Researcher: The target is a DUF995 domain-containing protein from a Betaproteobacteria bacterium: MLAALVVFVTPAQGELSWRSVRGADLPALFVDHELADGVHYAYQFRSDGTFTGFNMGKAIRGTWRIAGDEFCWTQPRRAAAEECFDVERSGSSIRLLRDGYEAFSAALTPVKRPSREGSPQ

The starting minibinder is: PMKMSLDEVDRLLSDFEKDPGADPENVRRILRSQLSGEEAKQAVDELEEAARKGQPASRISSLANKVYDFYSYEYRQEFGPDA

A model of the two together, with the target as the first chain:
Amino acid sequence: MLAALVVFVTPAQGELSWRSVRGADLPALFVDHELADGVHYAYQFRSDGTFTGFNMGKAIRGTWRIAGDEFCWTQPRRAAAEECFDVERSGSSIRLLRDGYEAFSAALTPVKRPSREGSPQ
Amino acid sequence: PMKMSLDEVDRLLSDFEKDPGADPENVRRILRSQLSGEEAKQAVDELEEAARKGQPASRISSLANKVYDFYSYEYRQEFGPDA
Repeated sequence: MLAALVVFVTPAQGELSWRSVRGADLPALFVDHELADGVHYAYQFRSDGTFTGFNMGKAIRGTWRIAGDEFCWTQPRRAAAEECFDVERSGSSIRLLRDGYEAFSAALTPVKRPSREGSPQ
Repeated sequence: PMKMSLDEVDRLLSDFEKDPGADPENVRRILRSQLSGEEAKQAVDELEEAARKGQPASRISSLANKVYDFYSYEYRQEFGPDA
């Protein structure tokens, strides 16, 4: 058996298979986490349904929500329309799928900060 | 060199999205030479290819947004953040 399928060139975090994340598991995946591709964008999601970050040097603010089994967001850009995606996860890696195509692929990692949601403490 | 405002590029891409199969290379013909970055040029090439293949409107829109983001970035580098 030579074929070893070995195309997994990503430096695995030990996770090479994609699993869907659905329903009630979706909020915890995003709240207080940062979605970043390491080169173009990074967004931080908050429990109040907002996110902030940047895309290619431009500051971005928007809203997000979970709609059934989909992650949905609205950000300021050409059409400013809400977009919804199926979510798949492999370790800290996330891909957002729409109509069978991967629209985004990035890492989703906890955000470091002194307080959560900016709540008074 | 960039010759189009951000509003003009938005209009071009929006018009393209209405019927990408009619002239799949339209955006490449107009915008590719105005961009400097290899990733930006690749995004234009991807948009043309998706249009040629008749890929779904959501995919075409996603790629058009990507092209716009690259153009906007280079536009801001050349003309400043408020140009």

Modeller: All the structures and binding effects here come from computation rather than measurement.

Researcher: I only have budget for mutants that improve binding. Does Arg76→His in the binder qualify?

Modeller: It doesn't; predicted binding goes down. Arg76, on helix 4, hydrogen-bonds to the backbone of target Met56 and rests against target Lys58. Histidine keeps neither contact, probably because it is too short. Binder Pro56 also loses target Tyr101, and binder Phe70 loses target His40. The starting design remains the template.

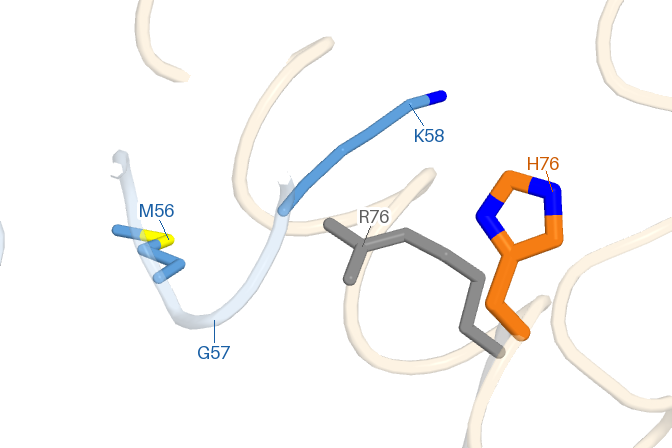
Arg76→His near target Met56 and Lys58, with the old side chain gray, the new one orange and target residues blue. Here and below, any dashes link polar atoms that lie close in one sampled model; only those that persist from model to model count as bonds in the text.

Researcher: Explain how Asn65→Tyr/Asp69→Glu/Arg76→His changes binding.

Modeller: It erodes predicted binding severely. On helix 4, Asn65 lies against target Arg77 and hydrogen-bonds to target Arg78, while Asp69 hydrogen-bonds to target Asn55. The mutant cannot be placed reliably. Arg76→His alone costs less, so the larger side chains at 65, 69 or both probably add to the damage.

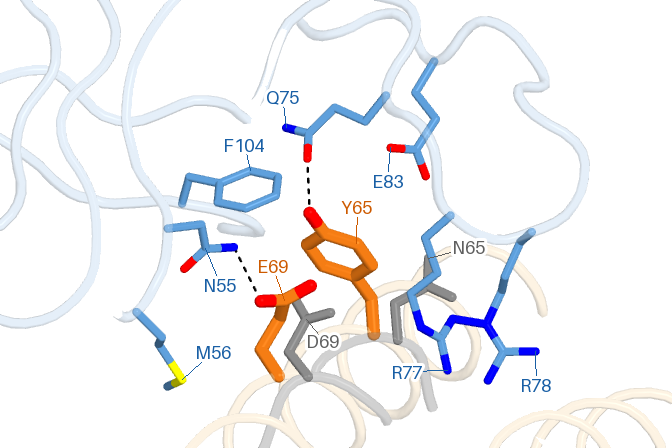
Asn65→Tyr/Asp69→Glu near target Asn55, Arg77 and Arg78.

Researcher: Does Leu13→Arg/Glu17→Lys/Tyr68→Phe reduce the binder's affinity?

Modeller: Yes, predicted affinity falls sharply. All three original residues meet target Arg78: Leu13 on helix 1 and Tyr68 on helix 4 through packing, Glu17 through a salt bridge. The new binding geometry is uncertain, but two added positive charges would plausibly repel that arginine.

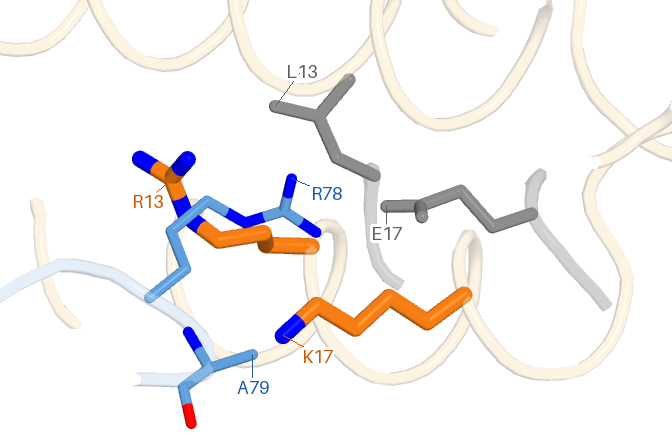
Leu13→Arg/Glu17→Lys overlaid on the template's pose, near target Arg78 and Ala79.

Researcher: Does Leu13→Val/Arg59→Gln/Phe70→Leu earn a place in my budget?

Modeller: It doesn't; modelled binding drops steeply, with no dependable docking position. In the template, Leu13 touches target Arg78, Arg59 on helix 4 lies against target Tyr101, and Phe70 covers target His40 and Met56. Each replacement is smaller, so packing may suffer in several places.

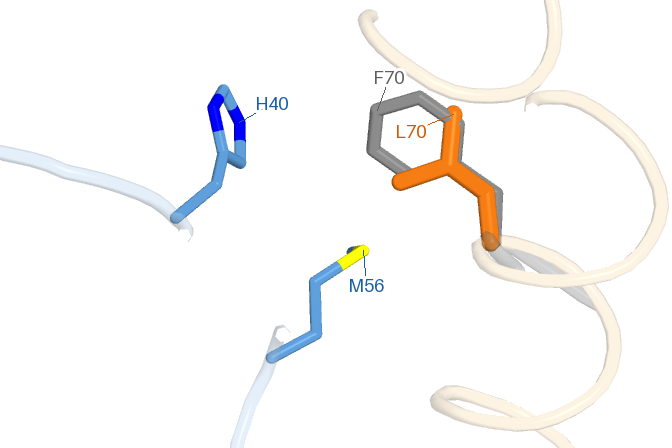
Phe70→Leu overlaid on the template's pose, near target His40 and Met56.

Researcher: Briefly, how does Glu39→Lys/Ser62→Asp/Asn65→Gly change binding?

Modeller: It weakens predicted binding. On helix 3, position 39 trades a hydrogen bond to target His40 for packing against target Val39, while binder Asp69 picks up His40. Ser62 only grazes target Ala103; Asp62 forms a salt bridge with target Arg98 but sits near the negative target Glu83. Gly65 gives up target Arg77 and Arg78, and glycine tends to destabilize helices. These costs seem to outweigh the new contacts.

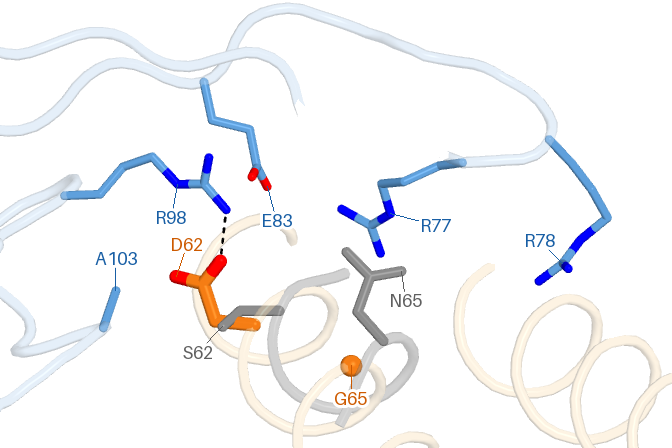
Ser62→Asp/Asn65→Gly near target Arg77, Arg78, Glu83 and Arg98.

Researcher: Does Asp10→Gln/Arg59→Tyr/Tyr73→Asn lower affinity?

Modeller: Yes, computed affinity is much lower, and no clear binding mode emerges. Neutral glutamine cannot keep the salt bridge from Asp10, on helix 1, to target Arg78. The mutant also replaces Arg59 against target Tyr101 and removes the Tyr73 ring from target Met56. Any of these could contribute.

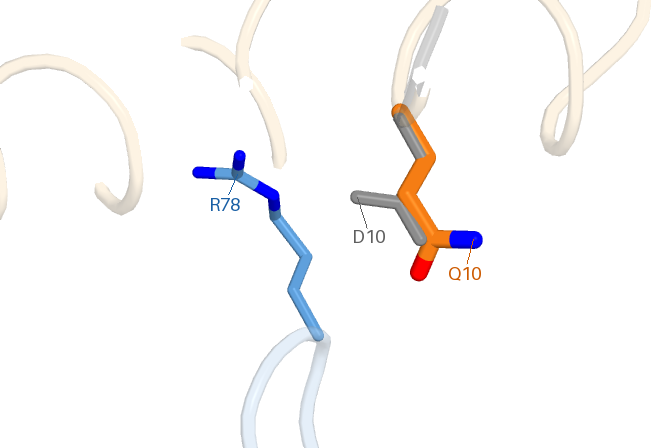
Asp10→Gln overlaid on the template's pose, near target Arg78.

Researcher: I can only fund improvements. Does Ser61→Arg qualify?

Modeller: It qualifies; predicted binding goes up. Ser61, on helix 4, has no lasting target contact. Arg61 sits near target Arg78, a pairing of like charges that doesn't explain the gain. The benefit may be indirect: binder Pro56 now touches target Asp99, and binder Asn65 hydrogen-bonds to target Glu83. This mutant becomes the template.

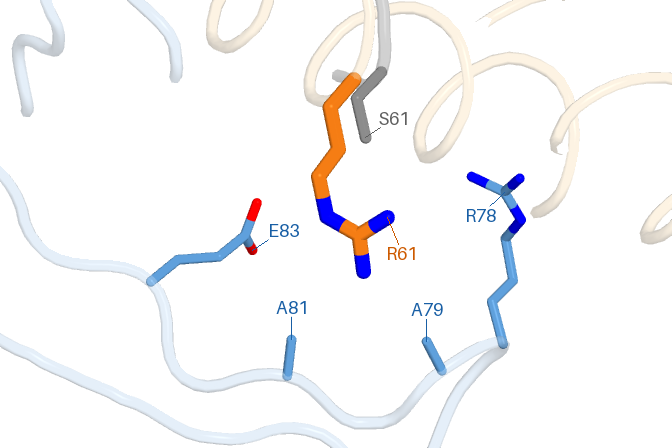
Ser61→Arg near target Arg78, Ala79 and Glu83.

Researcher: Tell me briefly what Glu39→Tyr/Tyr68→Arg/Asp69→Gly does to binding.

Modeller: It greatly erodes modelled binding and leaves the binder's placement unresolved. In this template, Asp69 forms a salt bridge with target Arg77 as well as its hydrogen bond to target Asn55, and glycine can supply neither. Arg68 puts a positive charge where a ring meets target Arg78, and Tyr39 replaces the hydrogen-bond partner of target His40. Losing acids while adding a base probably suits this arginine-bearing loop poorly.

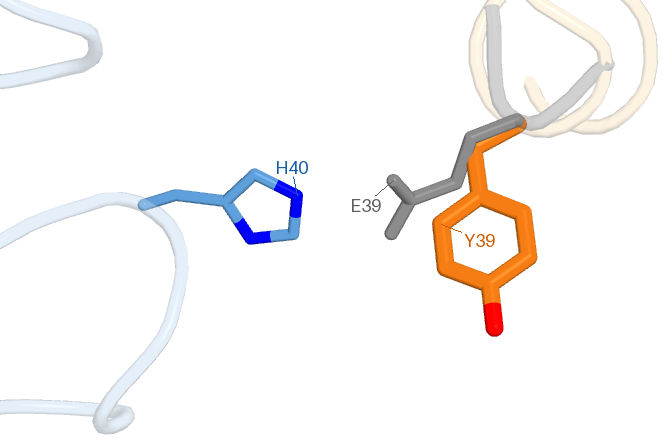
Glu39→Tyr overlaid on the template's pose, near target His40.

Researcher: Does Pro56→Thr/Arg59→Ile/Arg76→Met reduce affinity?

Modeller: Yes, the predicted loss is large. Binder Pro56, in the loop before helix 4, nestles against target Asp99 and Tyr101, and binder Arg59 shares that tyrosine. Methionine lacks the donor groups that Arg76 offers the backbone of target Met56. Both ends of the helix may lose their hold, though there is no trustworthy complex to confirm it.

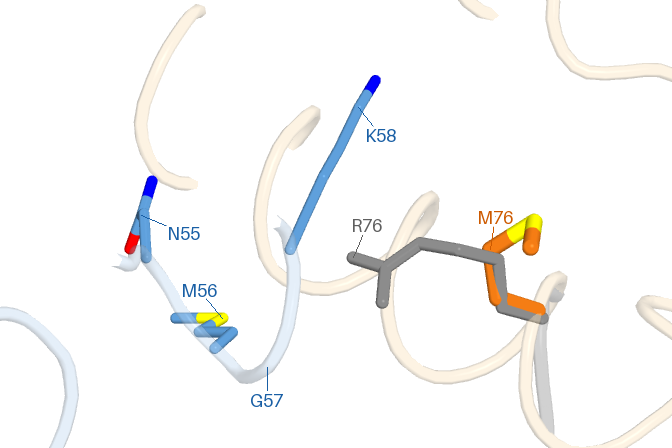
Arg76→Met overlaid on the template's pose, near target Met56 and Lys58.

Researcher: Is Leu13→Gln/Ser14→Phe/Glu17→Asp an improvement worth paying for?

Modeller: It isn't; computed binding goes far down, with no settled arrangement on the target. Leu13 only brushes target Arg78 in this template, but Ser14 hydrogen-bonds to it and Glu17 pairs with its charge. Phenylalanine removes the hydroxyl and adds bulk, while aspartate keeps the charge but may not reach.

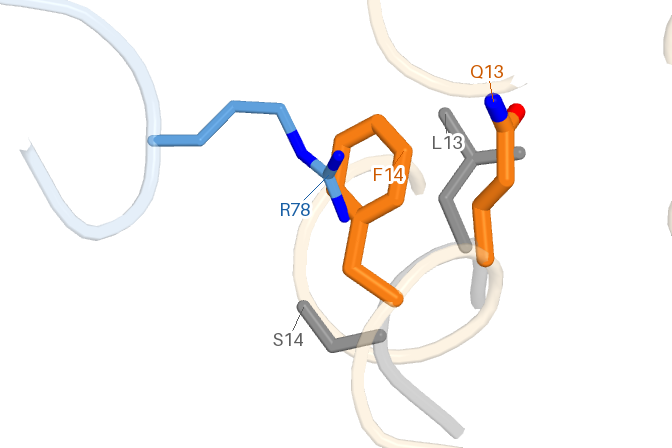
Leu13→Gln/Ser14→Phe overlaid on the template's pose, near target Arg78.

Researcher: How does Lys66→Arg change binding?

Modeller: It leaves predicted binding about as is. Neither side chain at this helix 4 position holds a contact with the target, and the charge is conserved. Binder Arg76 stops touching target Lys58 at little apparent cost. The template keeps Lys66.

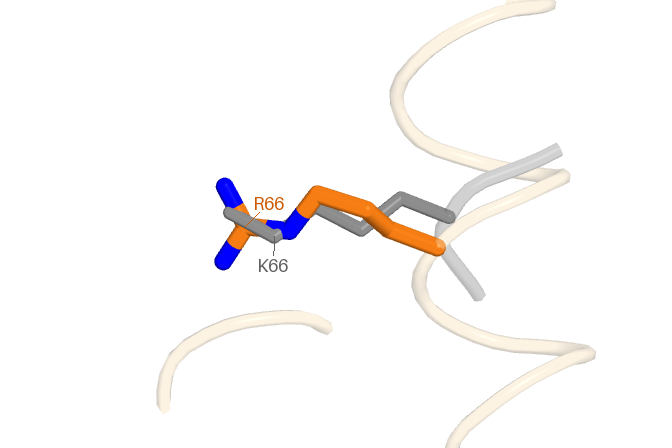
Lys66→Arg, with no target residue close enough to draw.

Researcher: Does Ala64→Leu reduce affinity for the target?

Modeller: Yes, it reduces predicted affinity greatly. Both side chains, on helix 4, only skim target Arg78, so the direct contacts explain little. However, binder Asn65 loses its hydrogen bond to that arginine, and binder Pro56 loses target Asp99. The extra bulk may shift how the helix sits.

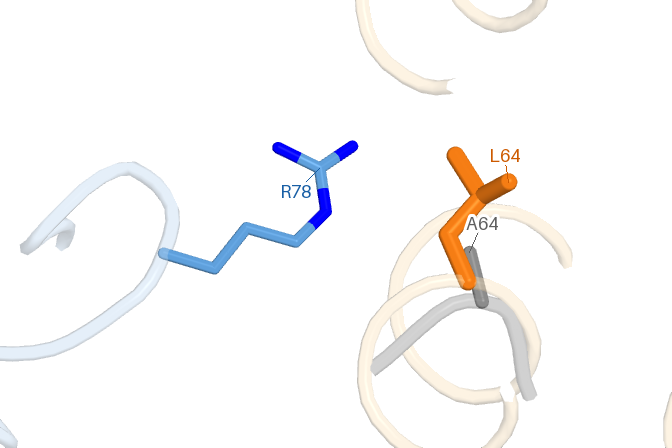
Ala64→Leu near target Arg78.

Researcher: Does Tyr68→Phe/Asp69→Asn/Arg76→His qualify for my budget?

Modeller: It doesn't; expected binding falls a long way, and the bound position is unclear. Phe68 drops the hydroxyl from the ring beside target Arg78, and Asn69 removes the charge that pairs with target Arg77. Both look conservative, but they accompany His76, which is already unfavorable alone in the starting design. Their shares can't be separated.

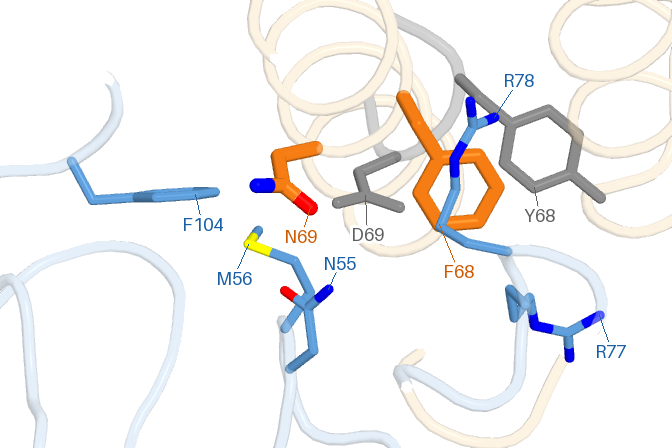
Tyr68→Phe/Asp69→Asn near target Asn55, Arg77 and Arg78.

Researcher: Sum up how Asn65→Asp changes binding.

Modeller: Modelled binding stays roughly level. Asn65 touches target Arg77 and hydrogen-bonds to target Arg78 and Glu83. Aspartate forms a salt bridge with Arg78 but brings a negative charge close to Glu83, so attraction and repulsion may cancel. The template keeps Asn65.

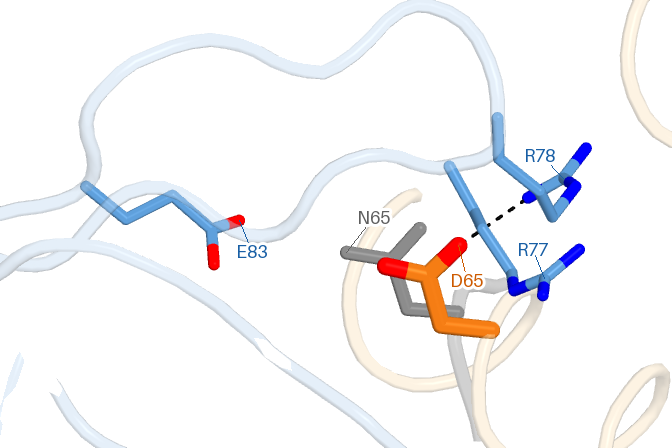
Asn65→Asp near target Arg77, Arg78 and Glu83.

Researcher: Does Tyr73→Ala cost the binder affinity?

Modeller: Yes, a great deal in the prediction. Tyr73, on helix 4, lies against target Met56, and aromatic rings make good partners for methionine's sulfur-containing side chain. With only a methyl group there, the binder has no convincing placement. As this is the sole mutation, the ring looks like an important anchor.

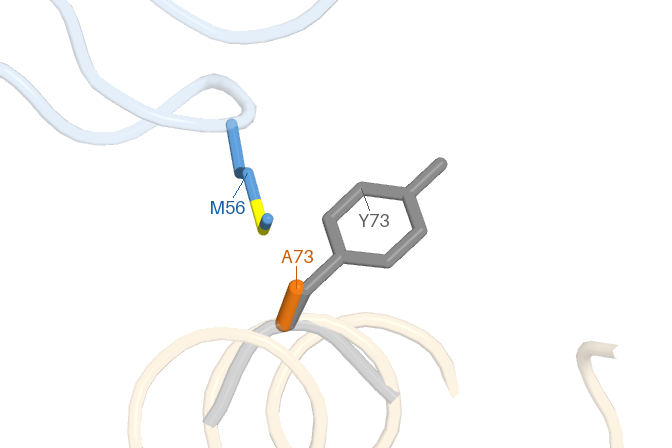
Tyr73→Ala overlaid on the template's pose, near target Met56.

Researcher: With money only for better binders, should I include Lys53→Glu/Arg59→His/Ser62→Asn?

Modeller: Yes; predicted binding goes up. Position 53, on helix 3, has no steady target partner before or after, and His59 preserves the packing against target Tyr101. Where Ser62 hardly reaches target Ala103, the longer Asn62 rests on it and hydrogen-bonds to its backbone. Binder Arg61 gains a hydrogen bond to the backbone of target Ala79, although binder Asn65 loses its bond to target Glu83. The new backbone bonds are a plausible cause, but no mutation is tested alone. All three enter the template.

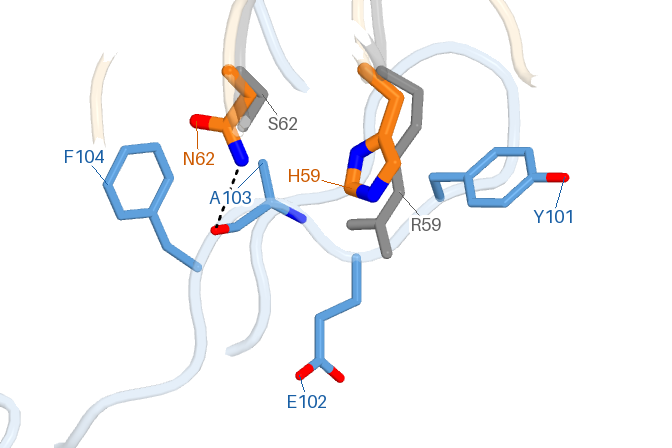
Arg59→His/Ser62→Asn near target Tyr101 and Ala103.

Researcher: Explain briefly how Leu13→Trp/Glu17→Gln/Arg61→Glu changes binding.

Modeller: It erodes computed binding heavily. Trp13 loses leucine's faint contact with target Arg78, and Gln17 loses the salt bridge to it. Glu61 gives up the bond to target Ala79 and sits near the like-charged target Glu83. Binder Asp10 no longer packs against target Arg78, binder Ser14 no longer hydrogen-bonds to it, and binder Asp69 loses its salt bridge with target Arg77. The network around both arginines seems to loosen.

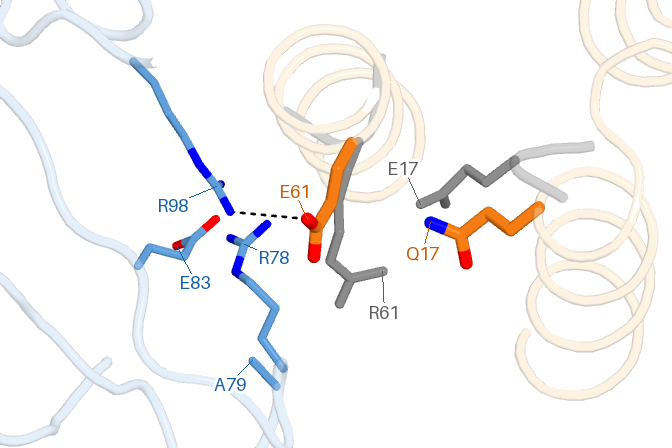
Glu17→Gln/Arg61→Glu near target Arg78, Ala79 and Glu83.

Researcher: On the present template, does Asn65→Asp reduce affinity?

Modeller: No, predicted affinity is about unchanged. Asn65 touches target Arg77 and hydrogen-bonds to target Arg78; aspartate keeps the packing and forms salt bridges with both. Target Glu83 is still close, and its repulsion may again offset the attraction. Asn65 stays.

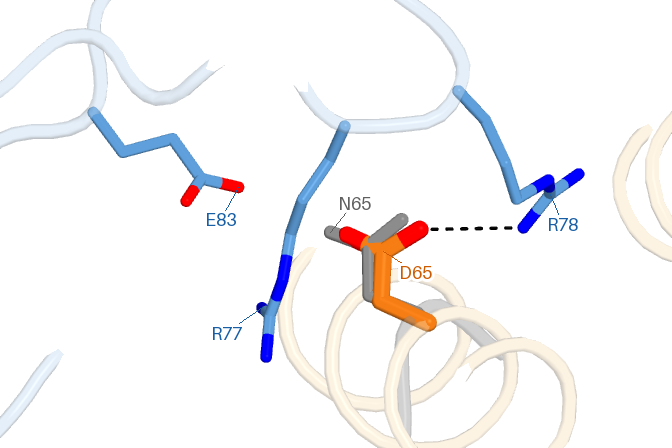
Asn65→Asp beside target Arg77, Arg78 and Glu83.

Researcher: Does Arg76→Met on its own qualify as an improvement?

Modeller: It doesn't; predicted binding drops sharply. Despite its length, methionine keeps neither the backbone hydrogen bond to target Met56 nor the packing against target Lys58, just as with histidine. Since the Lys66→Arg mutant loses that packing at little cost, the hydrogen bond probably matters more.

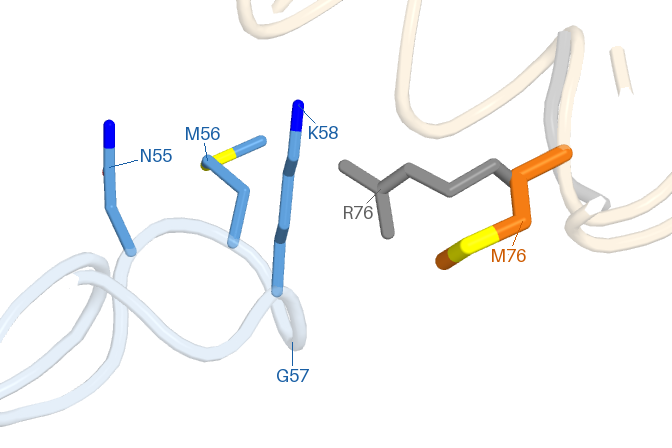
Arg76→Met near target Met56, Gly57 and Lys58.

Researcher: Which design comes out best overall?

Modeller: The one carrying Lys53→Glu/Arg59→His/Ser61→Arg/Ser62→Asn. It is predicted to bind far better than the start, and its interface is modelled with confidence. Its sequence is: PMKMSLDEVDRLLSDFEKDPGADPENVRRILRSQLSGEEAKQAVDELEEAAREGQPASHIRNLANKVYDFYSYEYRQEFGPDA

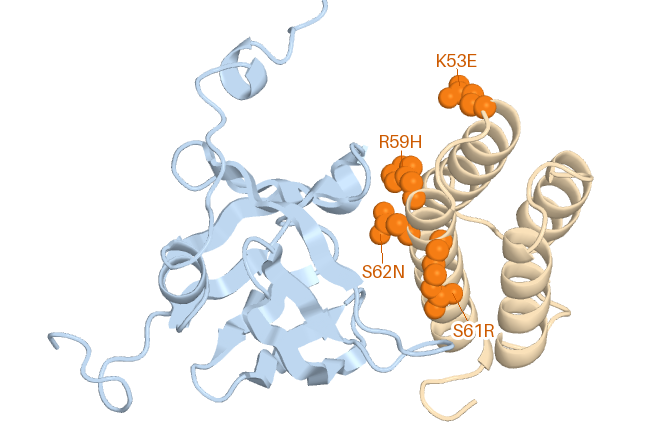
The final complex, with the target pale blue, the binder pale orange and side chains that differ from the start as orange spheres.

Researcher: What does this target want from a binder?

Modeller: The predictions favor an acidic and polar cradle for target Arg77 and Arg78. Binder Asp10, Glu17 and Asp69 supply salt bridges, Ser14 and Asn65 supply hydrogen bonds, and Tyr68 adds a ring. They also favor aromatic packing on target Met56 from binder Phe70 and especially Tyr73, with binder Pro56 and His59 covering target Tyr101.

Side chains that hydrogen-bond to the target's backbone complete the favored interface: binder Arg61, Asn62 and Arg76 reach target Ala79, Ala103 and Met56, respectively.

The predictions argue against bulk at binder position 64, trimming the ring at 73 and replacing the arginine at 76. Removing or reversing the acids around the target's arginines also looks costly, though that evidence comes from combined mutations. Extra acid near target Glu83 brings no predicted gain, even when it adds salt bridges.